# Shaping a minibinder for a HicB-like antitoxin

An exposed protein strand poses two chemical problems: its backbone needs hydrogen-bond partners, and the greasy and charged side chains around it need compatible neighbours. Here the strand belongs to a bacterial HicB-like antitoxin domain-containing protein, and its partner is an 82-residue minibinder.

Target sequence: MGAEVSVTAVLVEQEDGSYKANCPELGVNAEGESSEEAFENLKADVAKKVREAGAAVELSPVKCLKFKVSVEE

Starting binder: SEEEDSMRVIIKLFDVDENGNVDEDMVKLTADFRMKNGRPFADYEASSPEAMERYKDRFFRIVFEEMEEFFERRRLRRRRLQ

A model of the two together, with the target as the first chain:
């Protein structure tokens, strides 16, 4: 079944203990109060994006990572 | 405290099929990156020994470099503010 693609979840702990999740190949972002919640939310958004693109989904290669941390000012 | 100088980044490699389904058992590698005292560590879990060797260097340097840069900038910012 050659339709599966491997993608990356990058889960970054924030200062308040929550997590921001990112799938750089698909440009999908999510958040959660824990790493597991953020990953589950990311998977849901990845699933939606792939369903919308169907067989035409395109992956960007991962060449660098930029970590983002929310800072309240 | 030393805890203020820590951060955690988790990398998971997973599969998604053409219909957008993500199989919860298809996480091929989980890498748990931590910073302590300005130095990164990583722990890996993989679905097989081959996955471990295949993927550990793929993101290792990229993630460590970004963690070190981010952590150092945060430490310098805190020092300047006193």
């Amino acid at each position: 079944m050659g339709a599966e693609v491997s993608v990356t979840a990058v889960l970054v702990e924030q200062e308040d203990g929550s997590y921001k999740a990112n799938c750089p190949e698909l440009g999908v972002n999510a958040e959660g109060e824990s790493s597991e919640e953020a990953f589950e939310n990311l998977k849901a958004d990845v699933a939606k994006k792939v369903r919308e693109a169907g067989a035409a989904v395109e992956l960007s290669p991962v060449k660098c990572l930029k970590f983002k941390v929310s800072v309240e000012e | 405290s030393e805890e203020e100088d820590s951060m955690r980044v988790i990398i998971k490699l997973f599969d998604v099929d053409e219909n957008g389904n993500v199989d919860e058992d298809m996480v091929k590698l989980t890498a748990d990156f931590r910073m302590k005292n300005g130095r990164p560590f990583a722990d890996y879990e993989a679905s097989s020994p081959e996955a471990m060797e295949r993927y550990k260097d793929r993101f290792f340097r990229i993630v460590f470099e970004e963690m070190e840069e981010f952590f150092e900038r945060r430490r310098l910012r805190r020092r300047r503010l006193q």

All structures and binding effects here are computed predictions, not laboratory measurements. Each candidate changes the current lead, initially the starting binder, and its changes carry forward only if it becomes the lead.

## Candidate 1

Binder Val9 touches target Val12 and Phe67, while binder Phe14 touches target Val7, Ala9, Phe39 and Val46. How would you characterise the effect of V9I with F14L?

Neutral: predicted binding is about the same, so the lead stays. Ile9 only grazes the target, while Leu14 loses just Val46 and keeps its backbone hydrogen bond to Val7.

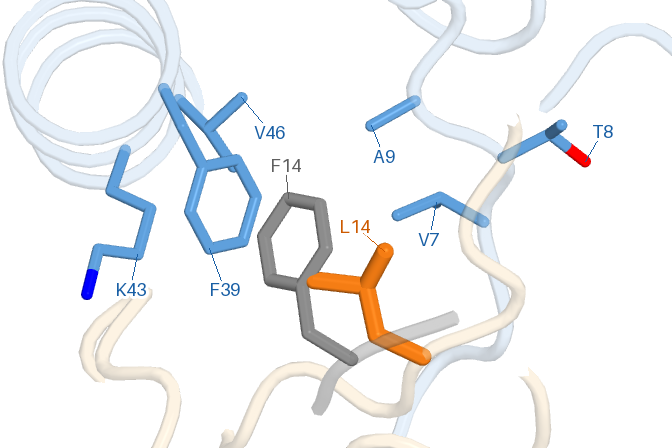
F14L beside target Val7, Phe39 and Val46, with the old side chain gray, the new orange and target residues blue. Each close-up shows one of several predicted models, with close polar atoms joined by dashes; only those that persist from model to model count as bonds in the text.

## Candidate 2

Binder Phe14 sits in that same hydrophobic patch. With F14Q, is binding tightened or loosened?

Greatly loosened, the prediction suggests. No reliable bound arrangement emerges, probably because a polar amide is poorly suited to these greasy neighbours.

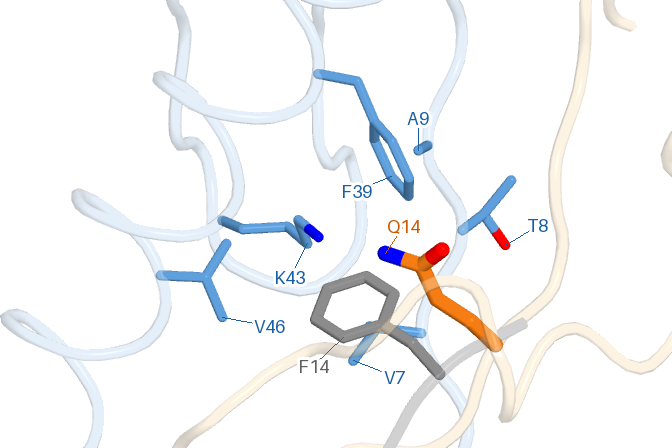
F14Q beside target Val7, Phe39 and Val46.

## Candidate 3

Next to Phe14 on the binder's first strand, Leu13 touches target Thr8. How does L13S with F14D stack up against the current lead?

Far behind in predicted binding. The binder cannot be placed confidently. Burying aspartate's charge is a likely cost, though L13S may contribute.

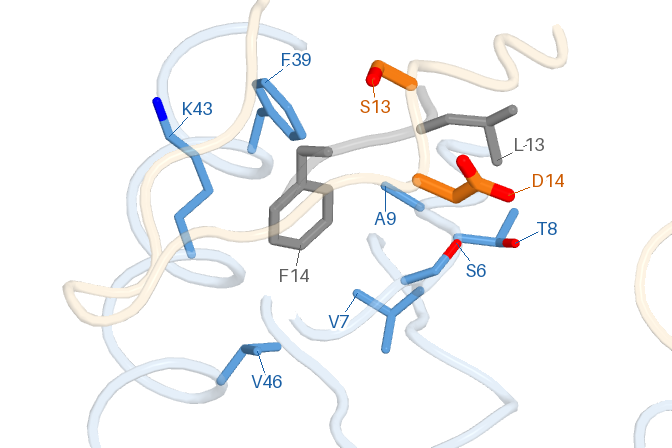
L13S and F14D beside target Val7, Thr8 and Phe39.

## Candidate 4

Binder Ile11 grazes target Thr8, Ala9 and Val10, and Phe59 on the binder's helix touches target Val62. Is I11W with F59Y neutral for binding?

No, it is predicted to be very detrimental. No dependable complex emerges. Either larger side chain might crowd the interface.

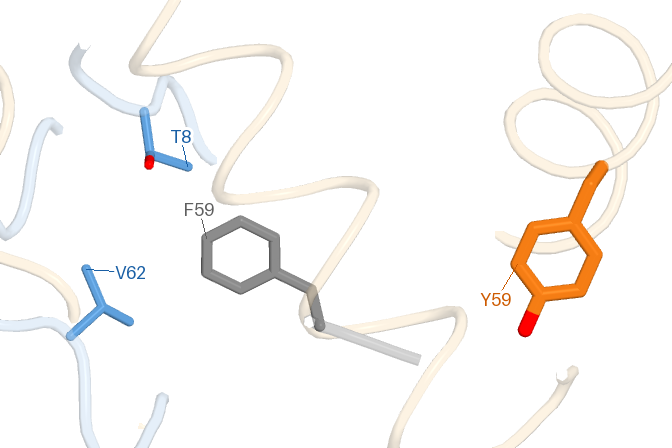
F59Y overlaid on the earlier pose, near target Thr8 and Val62.

## Candidate 5

Binder loop residue Glu18 brushes target Ala3 and Val50, while Pro40 on the binder's third strand has no lasting target contact. What effect do E18L and P40Q have?

Favourable: predicted binding improves, making this the current lead. Leu18 rests against Ala3, while Gln40 stays out of contact. Leucine plausibly suits this nonpolar spot, but replacing proline could also steady the strand.

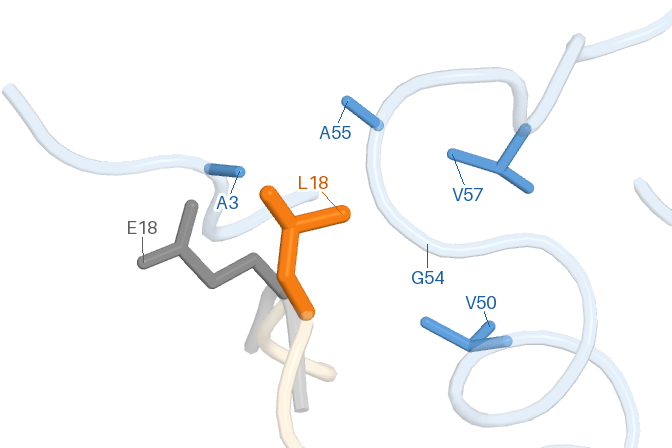
E18L beside target Ala3, Val50 and Gly54.

## Candidate 6

Binder Lys12 lies against target Leu11 and Phe39, and binder Leu13 against target Thr8. Do K12F and L13Q tighten or loosen binding?

They loosen it, going by the model. Phe12 keeps lysine's contacts and adds packing with target Ala9, but Gln13 only skims Thr8. That loss may outweigh anything the ring adds.

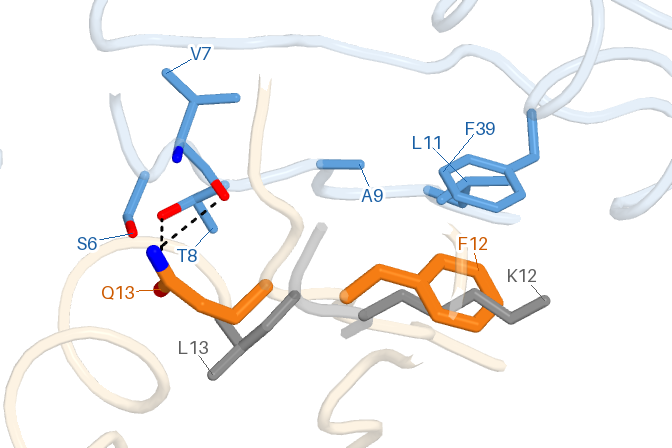
K12F and L13Q beside target Thr8, Leu11 and Phe39.

## Candidate 7

Binder loop residue Glu24 leans on target Phe39. How does E24L compare with the current lead?

Its predicted binding falls far behind. With no trustworthy pose, contacts cannot explain why, though the loop may need a polar residue here.

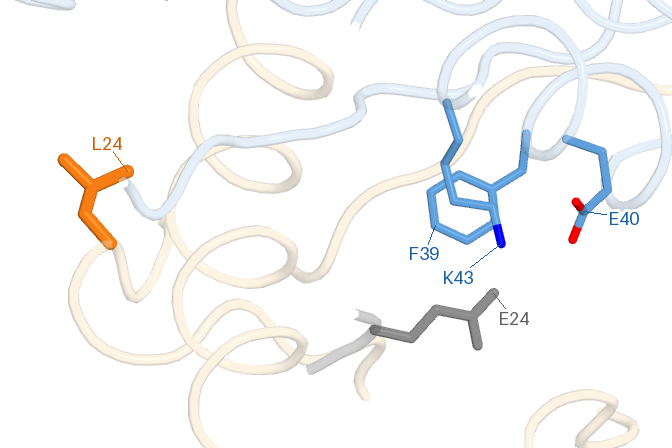
E24L overlaid on the earlier pose, near target Phe39, Glu40 and Lys43.

## Candidate 8

On the binder's helix, Glu66 touches target Val12, while Glu69 has no steady partner. Is E66P with E69D neutral?

No, modelled binding suffers badly. The binder shifts, Pro66 meets target Phe67, and Asp69 remains unengaged. Proline lacks a backbone hydrogen-bond donor and probably distorts the helix, which aspartate may also weaken.

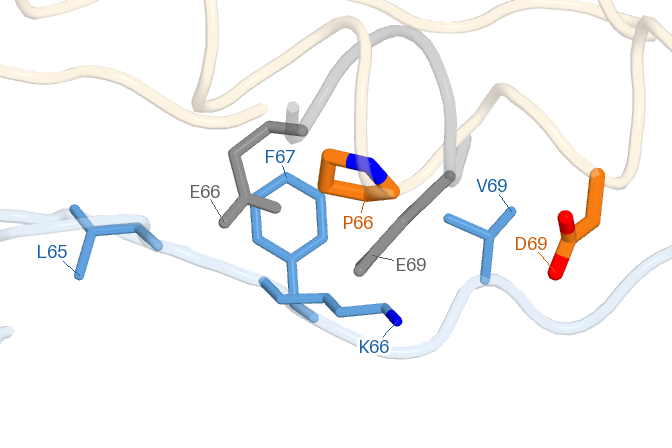
E66P and E69D near target Phe67 and Val69, with the old binder overlaid on the new pose.

## Candidate 9

Binder Val9 touches target Val12, and binder Ile10 both packs and pairs backbones with target Leu11. How would you describe the effect of V9K with I10V?

Strongly unfavourable for predicted binding. No convincing pose is found. Lysine may bring charge into a greasy contact, while valine offers less packing surface.

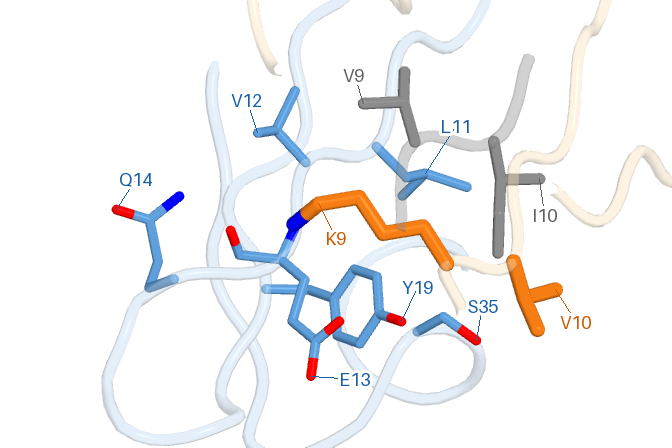
V9K and I10V overlaid on the earlier pose, near target Leu11 and Val12.

## Candidate 10

Late in the binder's first strand, Val16 touches target Val46 and Val50, and Asp17 touches target Glu4. With V16A and D17T, is binding tightened or loosened?

Much loosened, by the look of the model. Ala16 keeps its backbone bond to target Val5 but reaches neither Val46 nor Val50, while Thr17 still touches Glu4. Lost hydrophobic packing is one possible cause.

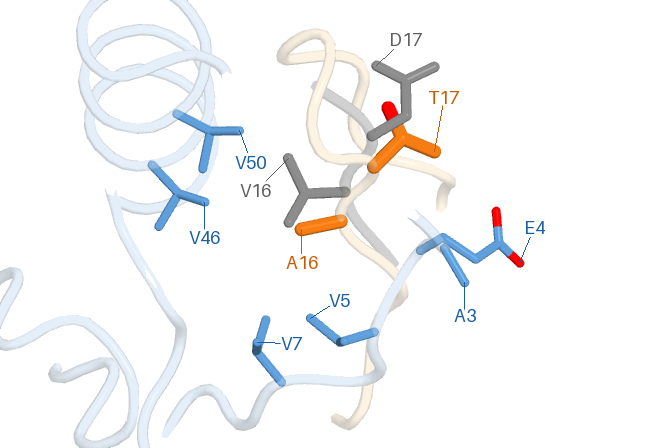
V16A and D17T beside target Glu4, Val46 and Val50.

## Candidate 11

Binder Asp17 lies against target Glu4, just before a binder loop. Where does D17T alone stand against the current lead?

Far behind in predicted binding, with no reliable pose. Aspartate may help shape the adjoining turn. The previous drop therefore cannot be pinned on V16A.

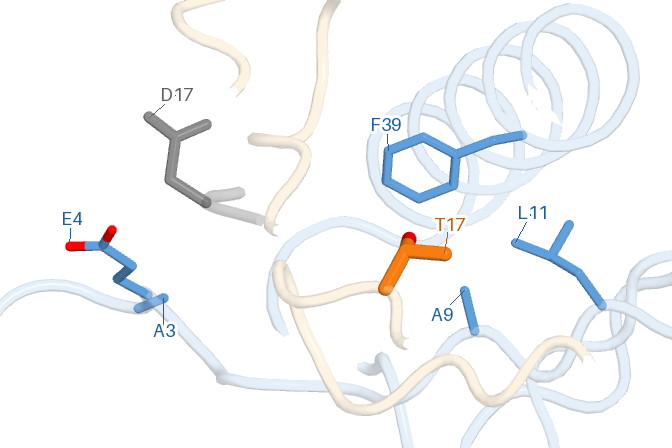
D17T overlaid on the earlier pose, with target Ala3 and Glu4.

## Candidate 12

Binder Phe14 now touches target Leu42 and Lys43 besides its original partners, and binder Leu18 touches target Ala3. Is F14L with L18E neutral?

No, the predicted harm is large. No bound arrangement is convincing. Both changes remove hydrophobic surface, yet candidate 1 tolerates Leu14 with Glu18, so the size of the drop is unexplained.

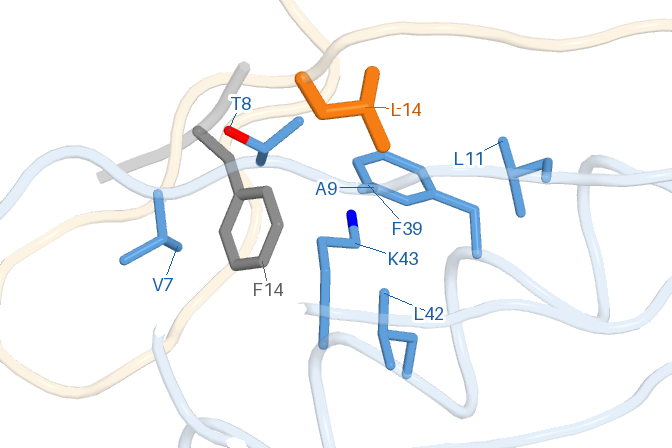
F14L overlaid on the earlier pose, near target Val7, Phe39 and Leu42.

## Candidate 13

Arg58 on the binder's helix hydrogen-bonds to target Thr8. How would you characterise R58K?

Neutral: computed binding hardly moves, and the lead stays. Lys58 keeps the bond, packs against Thr8 and forms a salt bridge with target Glu25. The cost of shedding water may offset these gains.

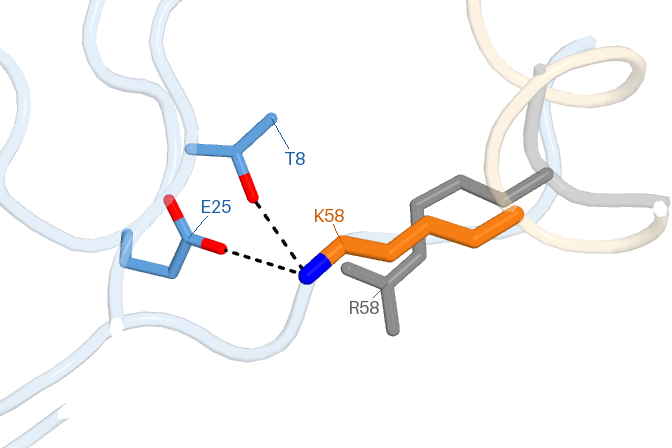
R58K beside target Thr8 and Glu25.

## Candidate 14

Binder Asp15 hydrogen-bonds to target Ser6 and sits near the like charge of target Glu4. Does D15E tighten or loosen binding?

Seemingly neither, in the prediction, so Asp15 stays. Glutamate loses the Ser6 bond and remains near Glu4, suggesting that this bond is dispensable or offset by nearby adjustments.

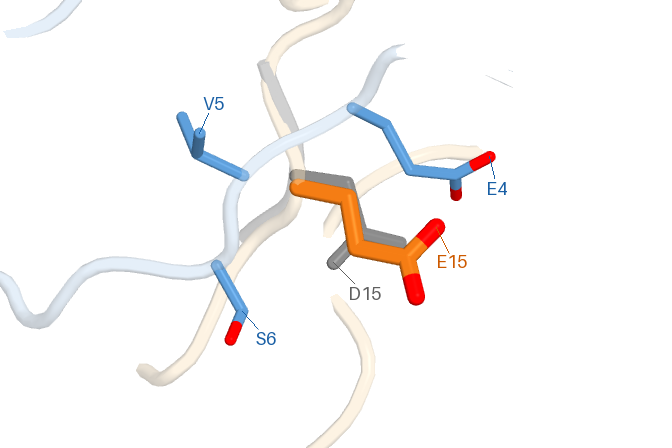
D15E beside target Glu4, Val5 and Ser6.

## Candidate 15

Binder Lys12 pairs backbones with target Ala9 and touches target Leu11 and Phe39. How does K12Y stack up against the current lead?

Ahead in predicted binding, so it takes over. Tyr12 keeps those contacts and adds packing with Ala9, its ring probably covering this hydrophobic surface better. Phe12 makes the same contacts in candidate 6, so that setback may reflect L13Q or the missing hydroxyl.

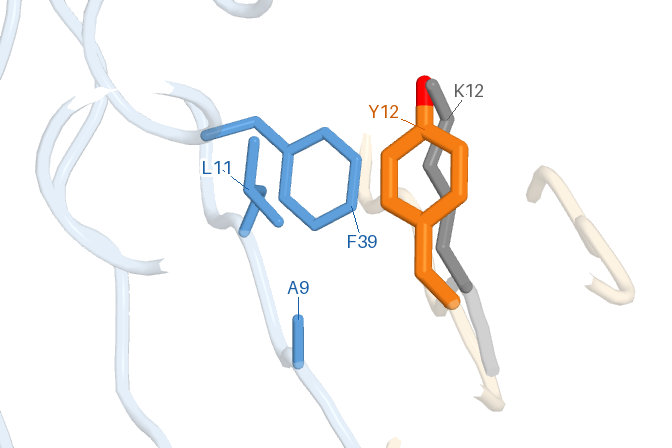
K12Y beside target Ala9, Leu11 and Phe39.

## Candidate 16

Ala42 on the binder's third strand has no persistent target contact, while Arg61 on its helix touches target Cys64. Is A42L with R61S neutral?

No, it is predicted to be beneficial, and both changes join the lead. Ser61 still touches Cys64 and hydrogen-bonds to the backbone of target Leu65. That bond may help, as may internal packing by Leu42, which stays off the target.

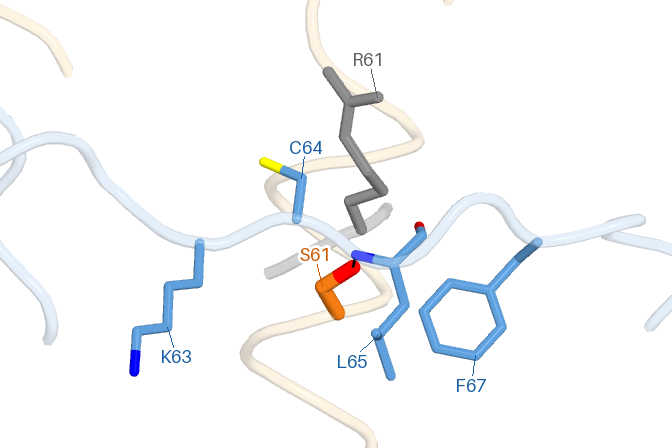
R61S beside target Cys64 and Leu65.

## Candidate 17

Binder Phe14 touches target Val7, Phe39 and Lys43, and binder Glu24 forms a salt bridge with that lysine. What effect do F14L and E24R have?

Unfavourable: predicted binding suffers. Neither new residue holds on to Lys43. Charge reversal beside lysine is a plausible cause, though the smaller Leu14 may share the blame.

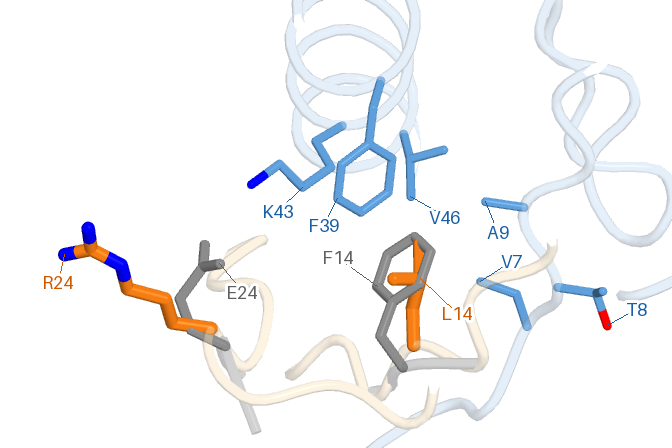
F14L and E24R beside target Val7, Phe39 and Lys43.

## Candidate 18

Binder Phe14 has those same partners, and binder Asp15 contacts target Glu4 and Ser6. With F14L and D15N, is binding tightened or loosened?

Loosened, according to the model. Leu14 keeps the ring's partners and adds target Ala9, while Asn15 removes the repulsion with Glu4 but loses the Ser6 bond. These mixed contacts give no clear explanation.

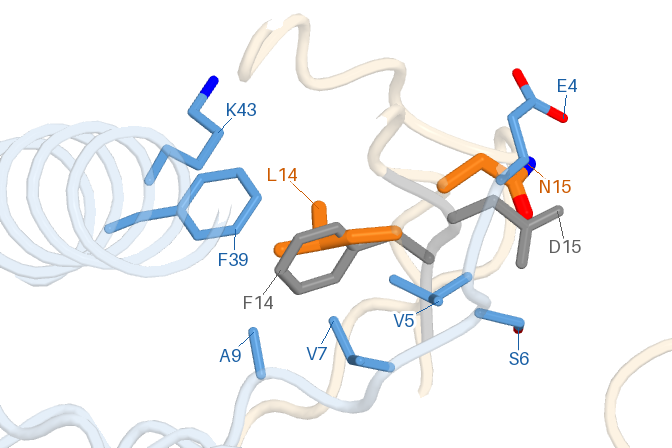
F14L and D15N beside target Glu4, Ser6 and Phe39.

## Candidate 19

Binder Ile10 pairs backbones with target Leu11, and Ile62 on the binder's helix touches target Val10. How does I10W with I62Y compare with the current lead?

Far behind in predicted binding. Trp10 reaches target Leu11, Val12 and Tyr19, and Tyr62 adds target Thr8 and Pro24. However, binder Arg8 loses its backbone pairing with target Glu13, suggesting that the added bulk pries the strands apart at that end.

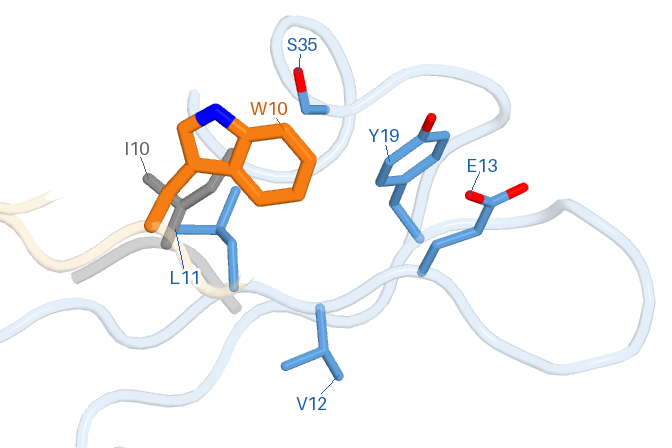
I10W beside target Leu11, Val12 and Tyr19.

## The final design and what the target favours

The best design is candidate 16, carrying K12Y, E18L, P40Q, A42L and R61S. It is predicted to bind far better than the start, with a confidently modelled interface.

Final binder: SEEEDSMRVIIYLFDVDLNGNVDEDMVKLTADFRMKNGRQFLDYEASSPEAMERYKDRFFSIVFEEMEEFFERRRLRRRRLQ

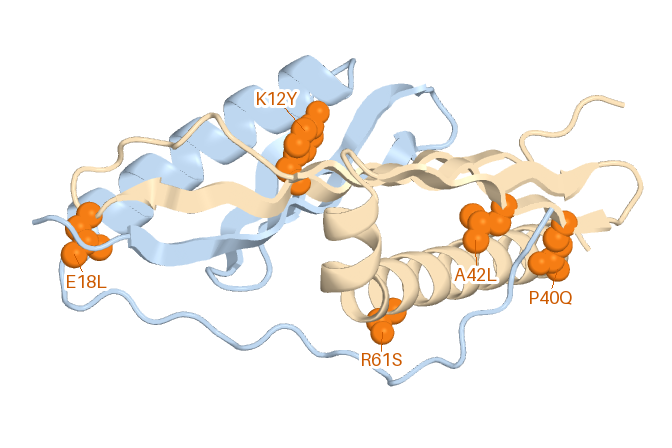
The final complex, with the target pale blue, the binder pale orange and side chains that differ from the start as orange spheres.

The predictions favour an unbroken run of backbone pairing, from binder positions 8, 10, 12, 14, 16 and 18 to target Glu13, Leu11, Ala9, Val7, Val5 and Ala3. Along the binder's strand, they favour Tyr12 and Phe14 against target Phe39, with leucine an unreliable substitute at 14. Hydrophobic Val9, Leu13, Val16 and Leu18 also appear suitable, though none is tested alone.

The binder's favoured polar residues are Asp17 before the loop, Glu24 facing target Lys43 and possibly Ser61 against the target backbone. Positions 15 and 58 tolerate the charge-preserving swaps tried. The predictions disfavour polar residues at 14 and, on evidence from paired changes, charge at 9, proline at 66 in the helix and extra bulk at 10 with 62 or 11 with 59.